# Fitting a nanobody to a helical surface of P-II

The site on nitrogen regulatory protein P-II from Spirochaetales poses a problem of mixed chemistry. Its helices and an adjoining loop present alanines, prolines and a tyrosine among lysines and acidic residues. A binder must cover nonpolar surface while leaving the charges with water or a suitable partner.

Target sequence: MQRVEIISNKSVEDDVTQALEEYVPDILYTKFPLVYGRGGNDRKLGNTTWPEKNFVLVSYIEDEDLPKVQAVMKAIKKKFPGEGIKLFAIKAEEPF

Starting nanobody (VHH): QWQLVESGGGLVQAGGSLRLSCTASGFSVGNKMNGWYRQTAGNEREWVAFIILYDVSQYADSVKGRFTISRDNAKNTVYLQMNSLKPEDTAVYYCATFVILSRPLREYRTYWGQGTPVTVSS

The predicted pose of the binder on its target:
């Protein structure tokens, strides 16, 4: 199974969760709805007086669902190319 | 009644190309996740490709760079262009569409076609 972690700009939170629920309907996730991050985009523009407002979504999914999650996040990045949107995945053991 | 019908399979020599078609009836492919899978005898179905909203695609590593998934919403058809075919690509190819029936009840369904056989000879 895979642990997926989405770290993304708060502005697209509903788009991300809605797309995941639409295309990976069995997905179970835990969301940290407001976190503060230091991102590369704001540093490159020299406008980072305050941390970026982000959310973090964590989910443990079957290996066969990872391509679905990747496709969803790729589509969200295409729709919002200026927003900080990152997907990370690592191998995880089955839960107890 | 909702159906998917594959076509375009056949016999082809290694290095050749085929284009598979999957035509839907009873529902639209344009706002759904569509995929291609393949199966060899005695094995489970193997995922090949997905296409989702904004025509974003994803591929299995074994076909990346050789296969292209696309769709034509006006014809309600999903395609798989298969180039540089190898004998290992020999399989029955199935298209699939993933449909949500009820979000509150968490009901969804995968519709499968009947399959189209592809044989790649060396």
């Amino acid at each position: 199974m895979q642990r997926v972690e989405i770290i993304s700009n708060k502005s697209v939170e509903d788009d991300v969760t809605q797309a995941l629920e639409e295309y990976v309907p069995d997905i179970l996730y835990t969301k940290f709805p407001l976190v503060y991050g230091r991102g590369g985009n704001d540093r490159k523009l020299g406008n980072t007086t305050w941390p970026e407002k982000n959310f973090v979504l964590v989910s443990y999914i079957e290996d066969e669902d990872l391509p679905k999650v990747q496709a969803v996040m790729k589509a969200i990045k295409k729709k919002f190319p200026g927003e900080g949107i990152k997907l990370f995945a690592i191998k995880a053991e089955e839960p107890f | 009644q909702w159906q998917l019908v594959e076509s375009g399979g056949g016999l082809v020599q290694a290095g050749g190309s085929l284009r598979l078609s999957c035509t839907a009836s009873g529902f639209s492919v344009g706002n759904k996740m569509n995929g291609w899978y393949r199966q060899t005898a005695g094995n489970e179905r193997e995922w090949v490709a997905f296409i989702i909203l904004y025509d974003v695609s994803q591929y299995a590593d074994s076909v990346k760079g050789r296969f292209t998934i696309s769709r034509d919403n006006a014809k309600n058809t999903v395609y798989l262009q298969m180039n540089s075919l190898k004998p290992e690509d020999t399989a029955v190819y199935y298209c699939a569409t993933f449909v949500i029936l009820s979000r509150p009840l968490r009901e969804y369904r995968t519709y499968w076609g009947q399959g189209t056989p592809v044989t790649v000879s060396s």

All structures and outcomes here are computed predictions, untested by experiment. Numbering is sequential along each chain and follows no antibody scheme. Each variant is made from the running best and compared with it.

## 1. M33L

Binder M33, in CDR1, rests against target Y23 and K68. It is changed to leucine, and the predicted result is a large enhancement of binding. M33L is carried forward.

L33 keeps the K68 contact only, while binder N31 gains a backbone hydrogen bond to target Y23. The shorter, less flexible side chain may help CDR1 settle.

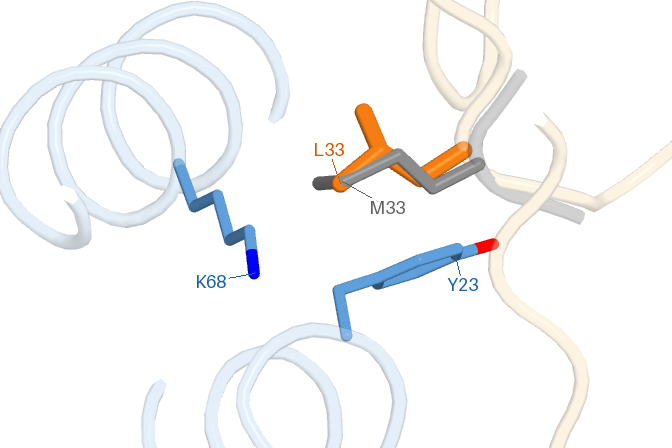
M33L beside target Y23 and K68, with the old side chain gray, the new one orange and target residues blue. Throughout, dashed lines are the polar contacts of just the one model drawn; the text counts only contacts that most of the models share.

## 2. V56I

Binder V56, in CDR2, lies against target K74, A75 and K78. V56I probably impairs binding severely, so valine stays.

Isoleucine keeps these contacts and adds target A71, which binder Q58 releases, while binder F98 leaves target K68. Even one extra carbon may shift how the binder sits on the helix.

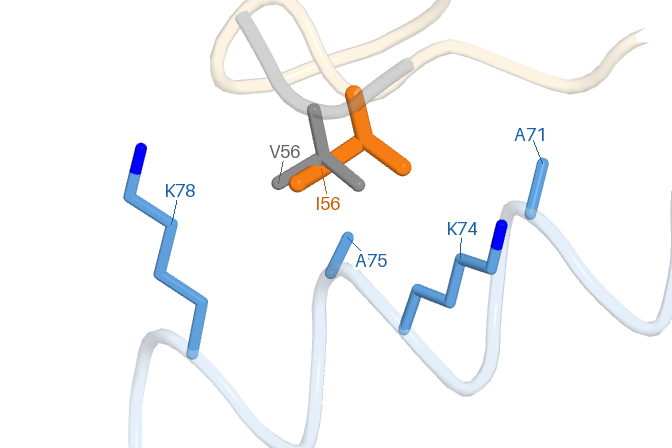
V56I with target A71, K74, A75 and K78.

## 3. L33M, V56L and Q58N

Binder L33 touches target K68, V56 lies farther along that helix, and Q58 contacts target A71 and hydrogen-bonds to Q70. If L33M, V56L and Q58N are tested together, they should come out far behind the running best.

No reliable binding pose emerges. Undoing M33L plausibly contributes, but the three effects cannot be separated.

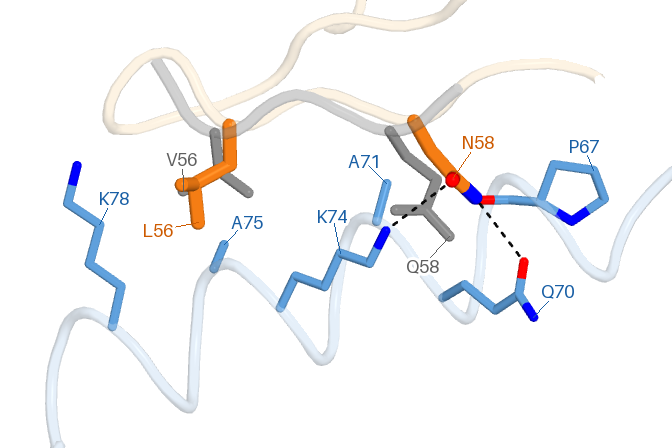
Q58N and V56L with target P67, Q70, A71, K74, A75 and K78.

## 4. L33V, I52V and R103H

Binder L33 meets target K68, I52 covers target Y23, A71 and V72, and R103 forms a salt bridge with target E22. With L33V, I52V and R103H, modelled binding appears greatly diminished.

V33 touches Y23 and K68, but V52 retains only A71, and H103 merely grazes target E21 and E22. Thinner packing at position 52 is one possible cause.

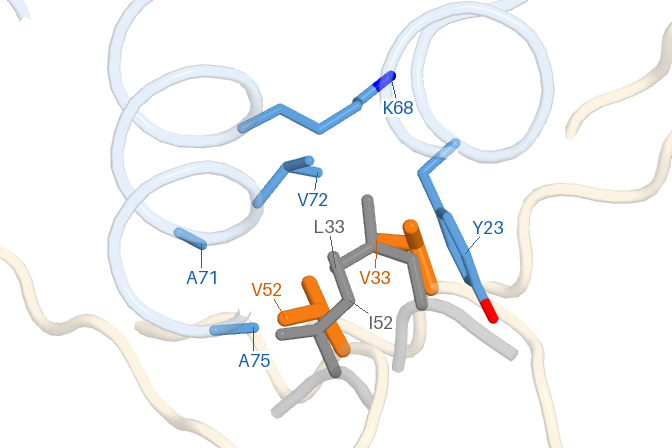
I52V and L33V with target Y23, K68, A71, V72 and A75.

## 5. Y108F

Binder Y108, in CDR3, lies against target P25 and D26 and hydrogen-bonds to the latter. Y108F has little predicted consequence for complex formation, and tyrosine stays.

Phenylalanine keeps only P25. Binder R103 loses its salt bridge, while L33 gains target Y23. The two lost polar links seem dispensable, or are offset by the new packing.

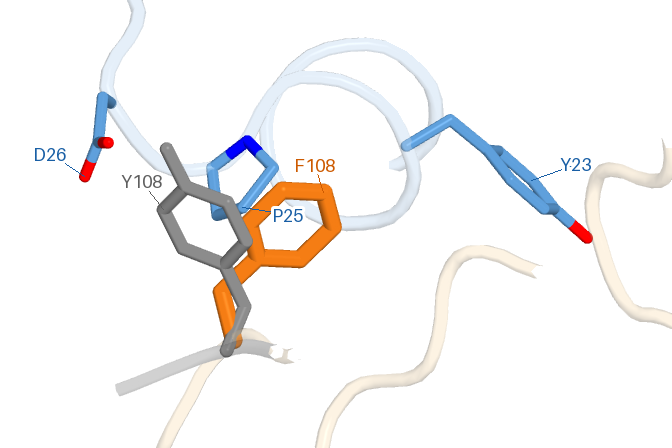
Y108F with target Y23, P25 and D26.

## 6. L53R

Binder L53, in CDR2, contacts target Y23 and A75. It is changed to arginine, and enhanced binding is predicted to follow. L53R joins the running best.

R53 leaves A75 but still lies against Y23, adding hydrogen bonds to it, one involving backbone, and a salt bridge to target E22. Arginine likely suits this spot by combining a nonpolar stem with a charged tip.

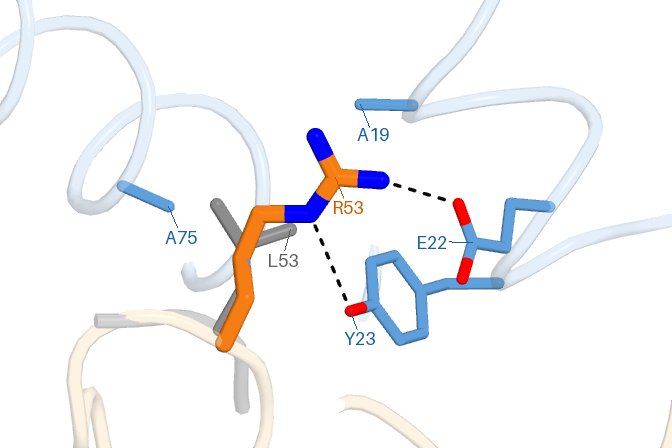
L53R with target A19, E22, Y23 and A75.

## 7. Y54F

Binder Y54 touches target A75, K78 and K79, with a backbone hydrogen bond to K78. Y54F probably impairs binding and is set aside.

Phenylalanine preserves all these interactions, so local contacts do not explain the decline. Losses elsewhere, including binder Q58's hydrogen bond to the backbone of target P67, may reflect a shift in seating.

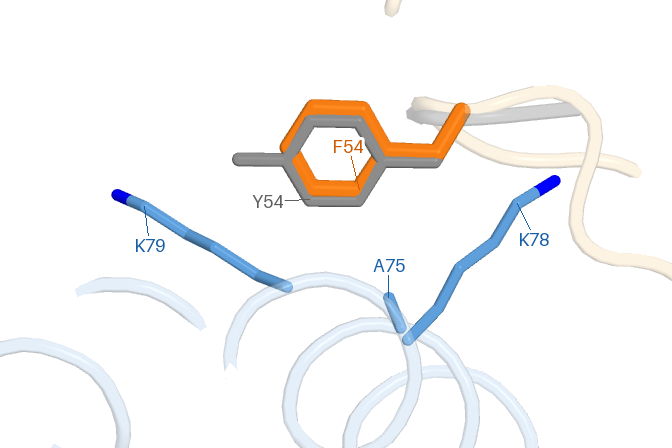
Y54F with target A75, K78 and K79.

## 8. I100Y

Binder I100, in CDR3, sits against target E22 and P25. If I100Y is tested, it should fall far behind the running best.

Tyrosine keeps E22 but loses P25, and binder R53 gives up its backbone hydrogen bond to target Y23. The ring may be too bulky to fit beside the proline.

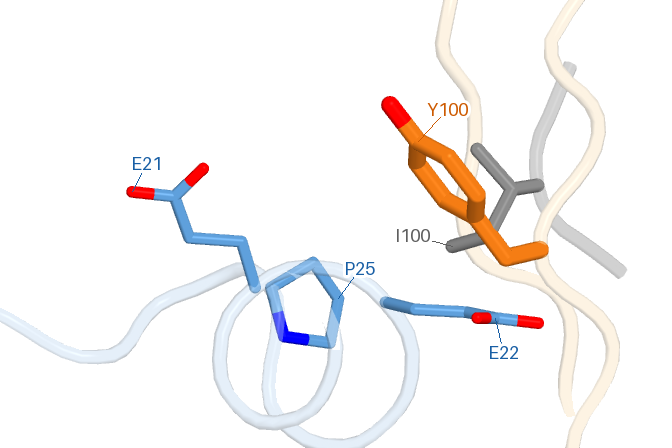
I100Y with target E21, E22 and P25.

## 9. Y108E

Binder Y108 covers target P25 and hydrogen-bonds to D26. In the presence of Y108E, computed binding appears sharply diminished.

Glutamate still touches P25 and gains a salt bridge to target K68, but loses D26. Since phenylalanine also loses D26 and is tolerated, the likelier cost is removing the ring or placing negative charge near that aspartate.

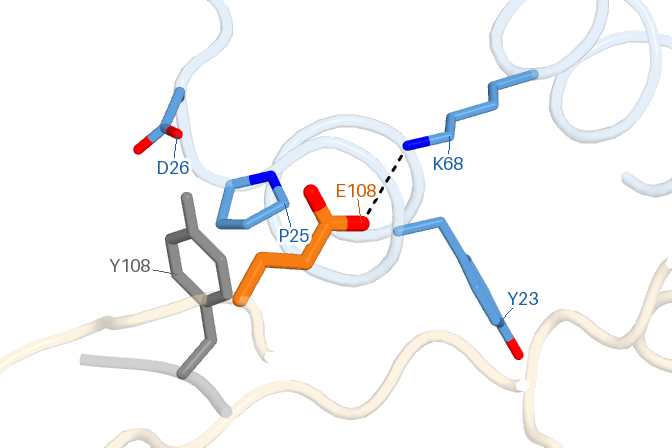
Y108E with target Y23, P25, D26 and K68.

## 10. V56S

Binder V56 now contacts target A71, K74 and A75. The predicted consequence of V56S for complex formation is a large loss.

Serine touches K74 and A75 and hydrogen-bonds to the backbone of A71 and A75. Helical backbone is already hydrogen-bonded internally, so these additions probably repay little of the lost nonpolar burial.

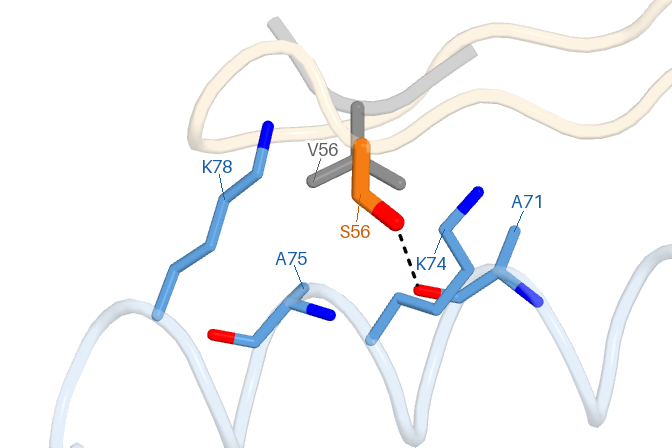
V56S with target A71, K74, A75 and K78.

## 11. F50Y, F98Q and R103H

Binder F50 covers target P67, K68 and A71, F98 has no persistent partner, and R103 pairs with target E22. The binder is changed by F50Y, F98Q and R103H, and the predicted result is enhanced binding. All three are carried forward.

Y50 keeps P67 and K68. Q98 touches target P25 and hydrogen-bonds to the backbone of Y23. H103 hydrogen-bonds to E22, which loses its salt bridges to binder positions 53 and 103. Engaging position 98 could explain the gain, although no variant isolates it.

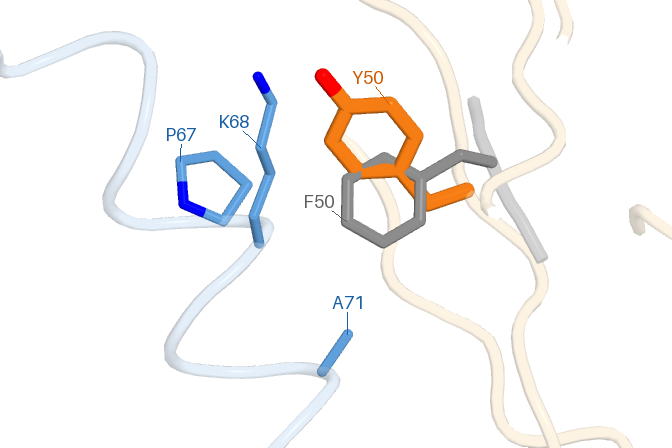
F50Y with target P67, K68 and A71.

## 12. H103G, R106I and Y108L

Binder H103 bonds to target E22, R106 brushes the target loop from P25 to L28, and Y108 covers target P25 and D26. Together, H103G, R106I and Y108L probably impair binding greatly.

The binder cannot be placed with confidence. Losing the ring at 108, or loosening CDR3 with glycine, could be responsible.

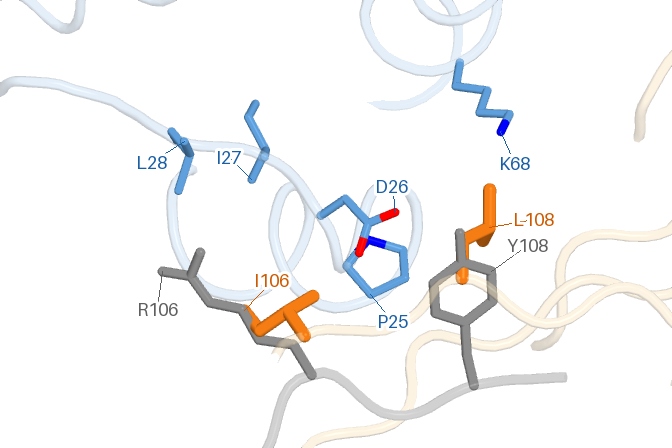
Y108L and R106I, laid onto the earlier design's pose, with target P25, D26, I27, L28 and K68.

## 13. V56Q

Binder V56 rests on target A71, K74 and A75. If tested, V56Q should finish far behind the running best.

No dependable complex is predicted. Alongside the isoleucine and serine variants, this suggests that the position needs both small size and nonpolar character.

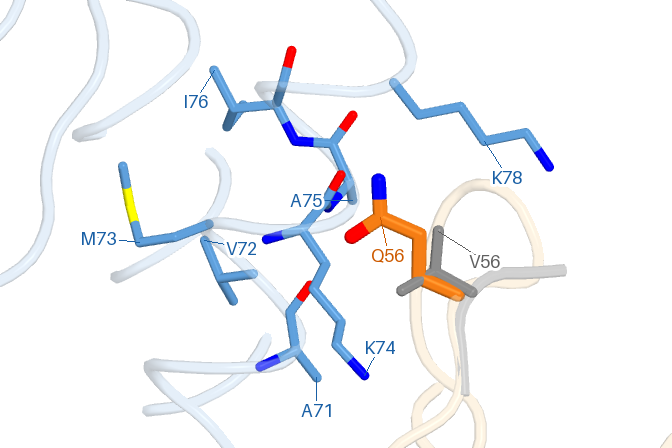
V56Q, laid onto the earlier design's pose, with target A71, K74, A75 and K78.

## 14. H103K

Binder H103 hydrogen-bonds to target E22. With H103K, predicted binding appears essentially unaffected, and histidine stays.

Lysine only skims E22, and binder I100 loses contact with that glutamate. The interaction at 103 seems to contribute little, perhaps because water competes for it.

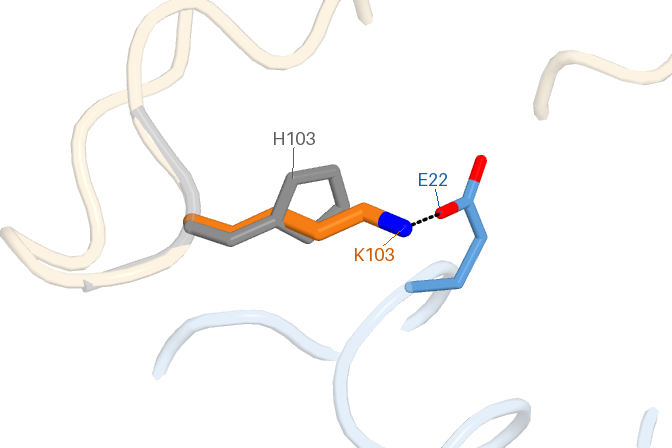
H103K with target E22.

## 15. I100E

Binder I100 lies against target E22 and P25. For I100E, the computed effect on complex formation is a large loss.

The pose becomes uncertain. A carboxylate here would plausibly repel E22 while offering less nonpolar surface to P25.

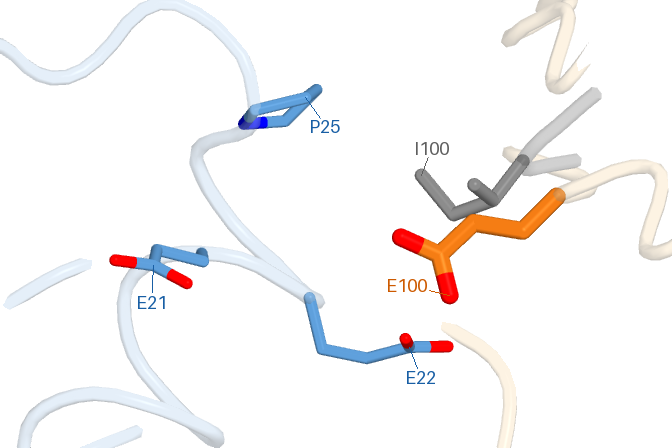
I100E, laid onto the earlier design's pose, with target E21, E22 and P25.

## 16. L33K, Y50F and R53S

Binder L33 contacts target Y23 and K68, Y50 covers target P67 and K68, and R53 holds Y23 through packing and hydrogen bonds. The mutations are L33K, Y50F and R53S, and severe impairment of binding is predicted to follow.

The binder adopts a different pose. K33 meets target W50 and pairs with E83, binder F50 touches target S11, W50 and P51, and S53 meets target F80. Lysine near K68 and the loss of arginine may both disfavor the original site.

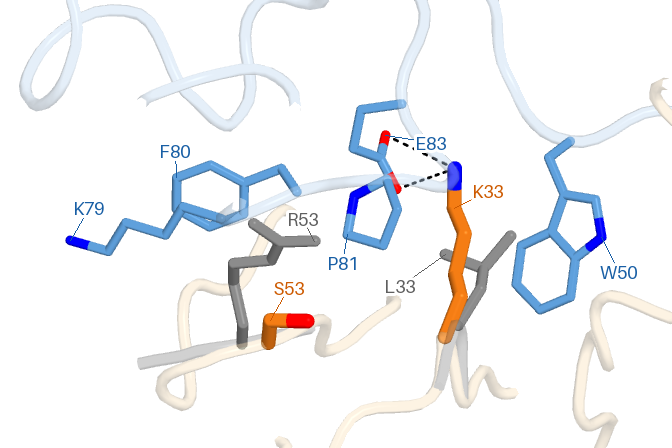
R53S and L33K, with the old binder laid onto the new pose, beside target W50, F80 and E83.

## 17. I52F

Binder I52 touches target Y23 and A71. I52F probably weakens binding greatly.

Phenylalanine adds target V72 and A75, and some contacts form elsewhere. However, binder R53 loses its backbone hydrogen bond, and binder Q98 and I100 both leave target P25. The ring may wedge CDR3 away from the target loop.

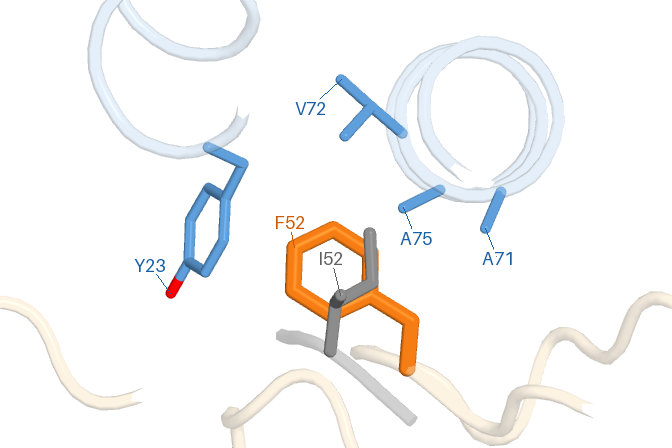
I52F with target Y23, A71, V72 and A75.

## What the target favors

The best design overall is variant 11, which carries M33L, F50Y, L53R, F98Q and R103H. It is predicted to bind far better than the start, with a confidently modelled interface.

Final sequence: QWQLVESGGGLVQAGGSLRLSCTASGFSVGNKLNGWYRQTAGNEREWVAYIIRYDVSQYADSVKGRFTISRDNAKNTVYLQMNSLKPEDTAVYYCATQVILSHPLREYRTYWGQGTPVTVSS

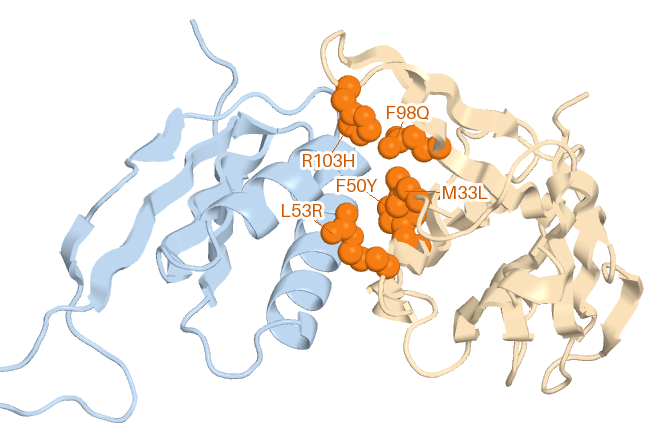
The final complex, with the target pale blue, the binder pale orange and side chains that differ from the start as orange spheres.

The predictions favor closely fitted aliphatic side chains on the binder: leucine at 33 against target Y23 and K68, isoleucine at 52 against Y23 and A71, valine at 56 along the alanine-bearing helix, and isoleucine at 100 beside target P25. Around these, they favor arginine at 53 to engage target Y23, tyrosine at 54 and an aromatic ring at 108. Binder Y50, Q98 and H103 are supported as a set, although position 103 also accepts lysine.

The predictions disfavor added bulk at 52, 56 and 100, polar side chains at 56, and acidic ones at 100 or 108, near target E22 and D26. On this surface, a new hydrogen bond or salt bridge seems worthwhile only when the nonpolar fit survives.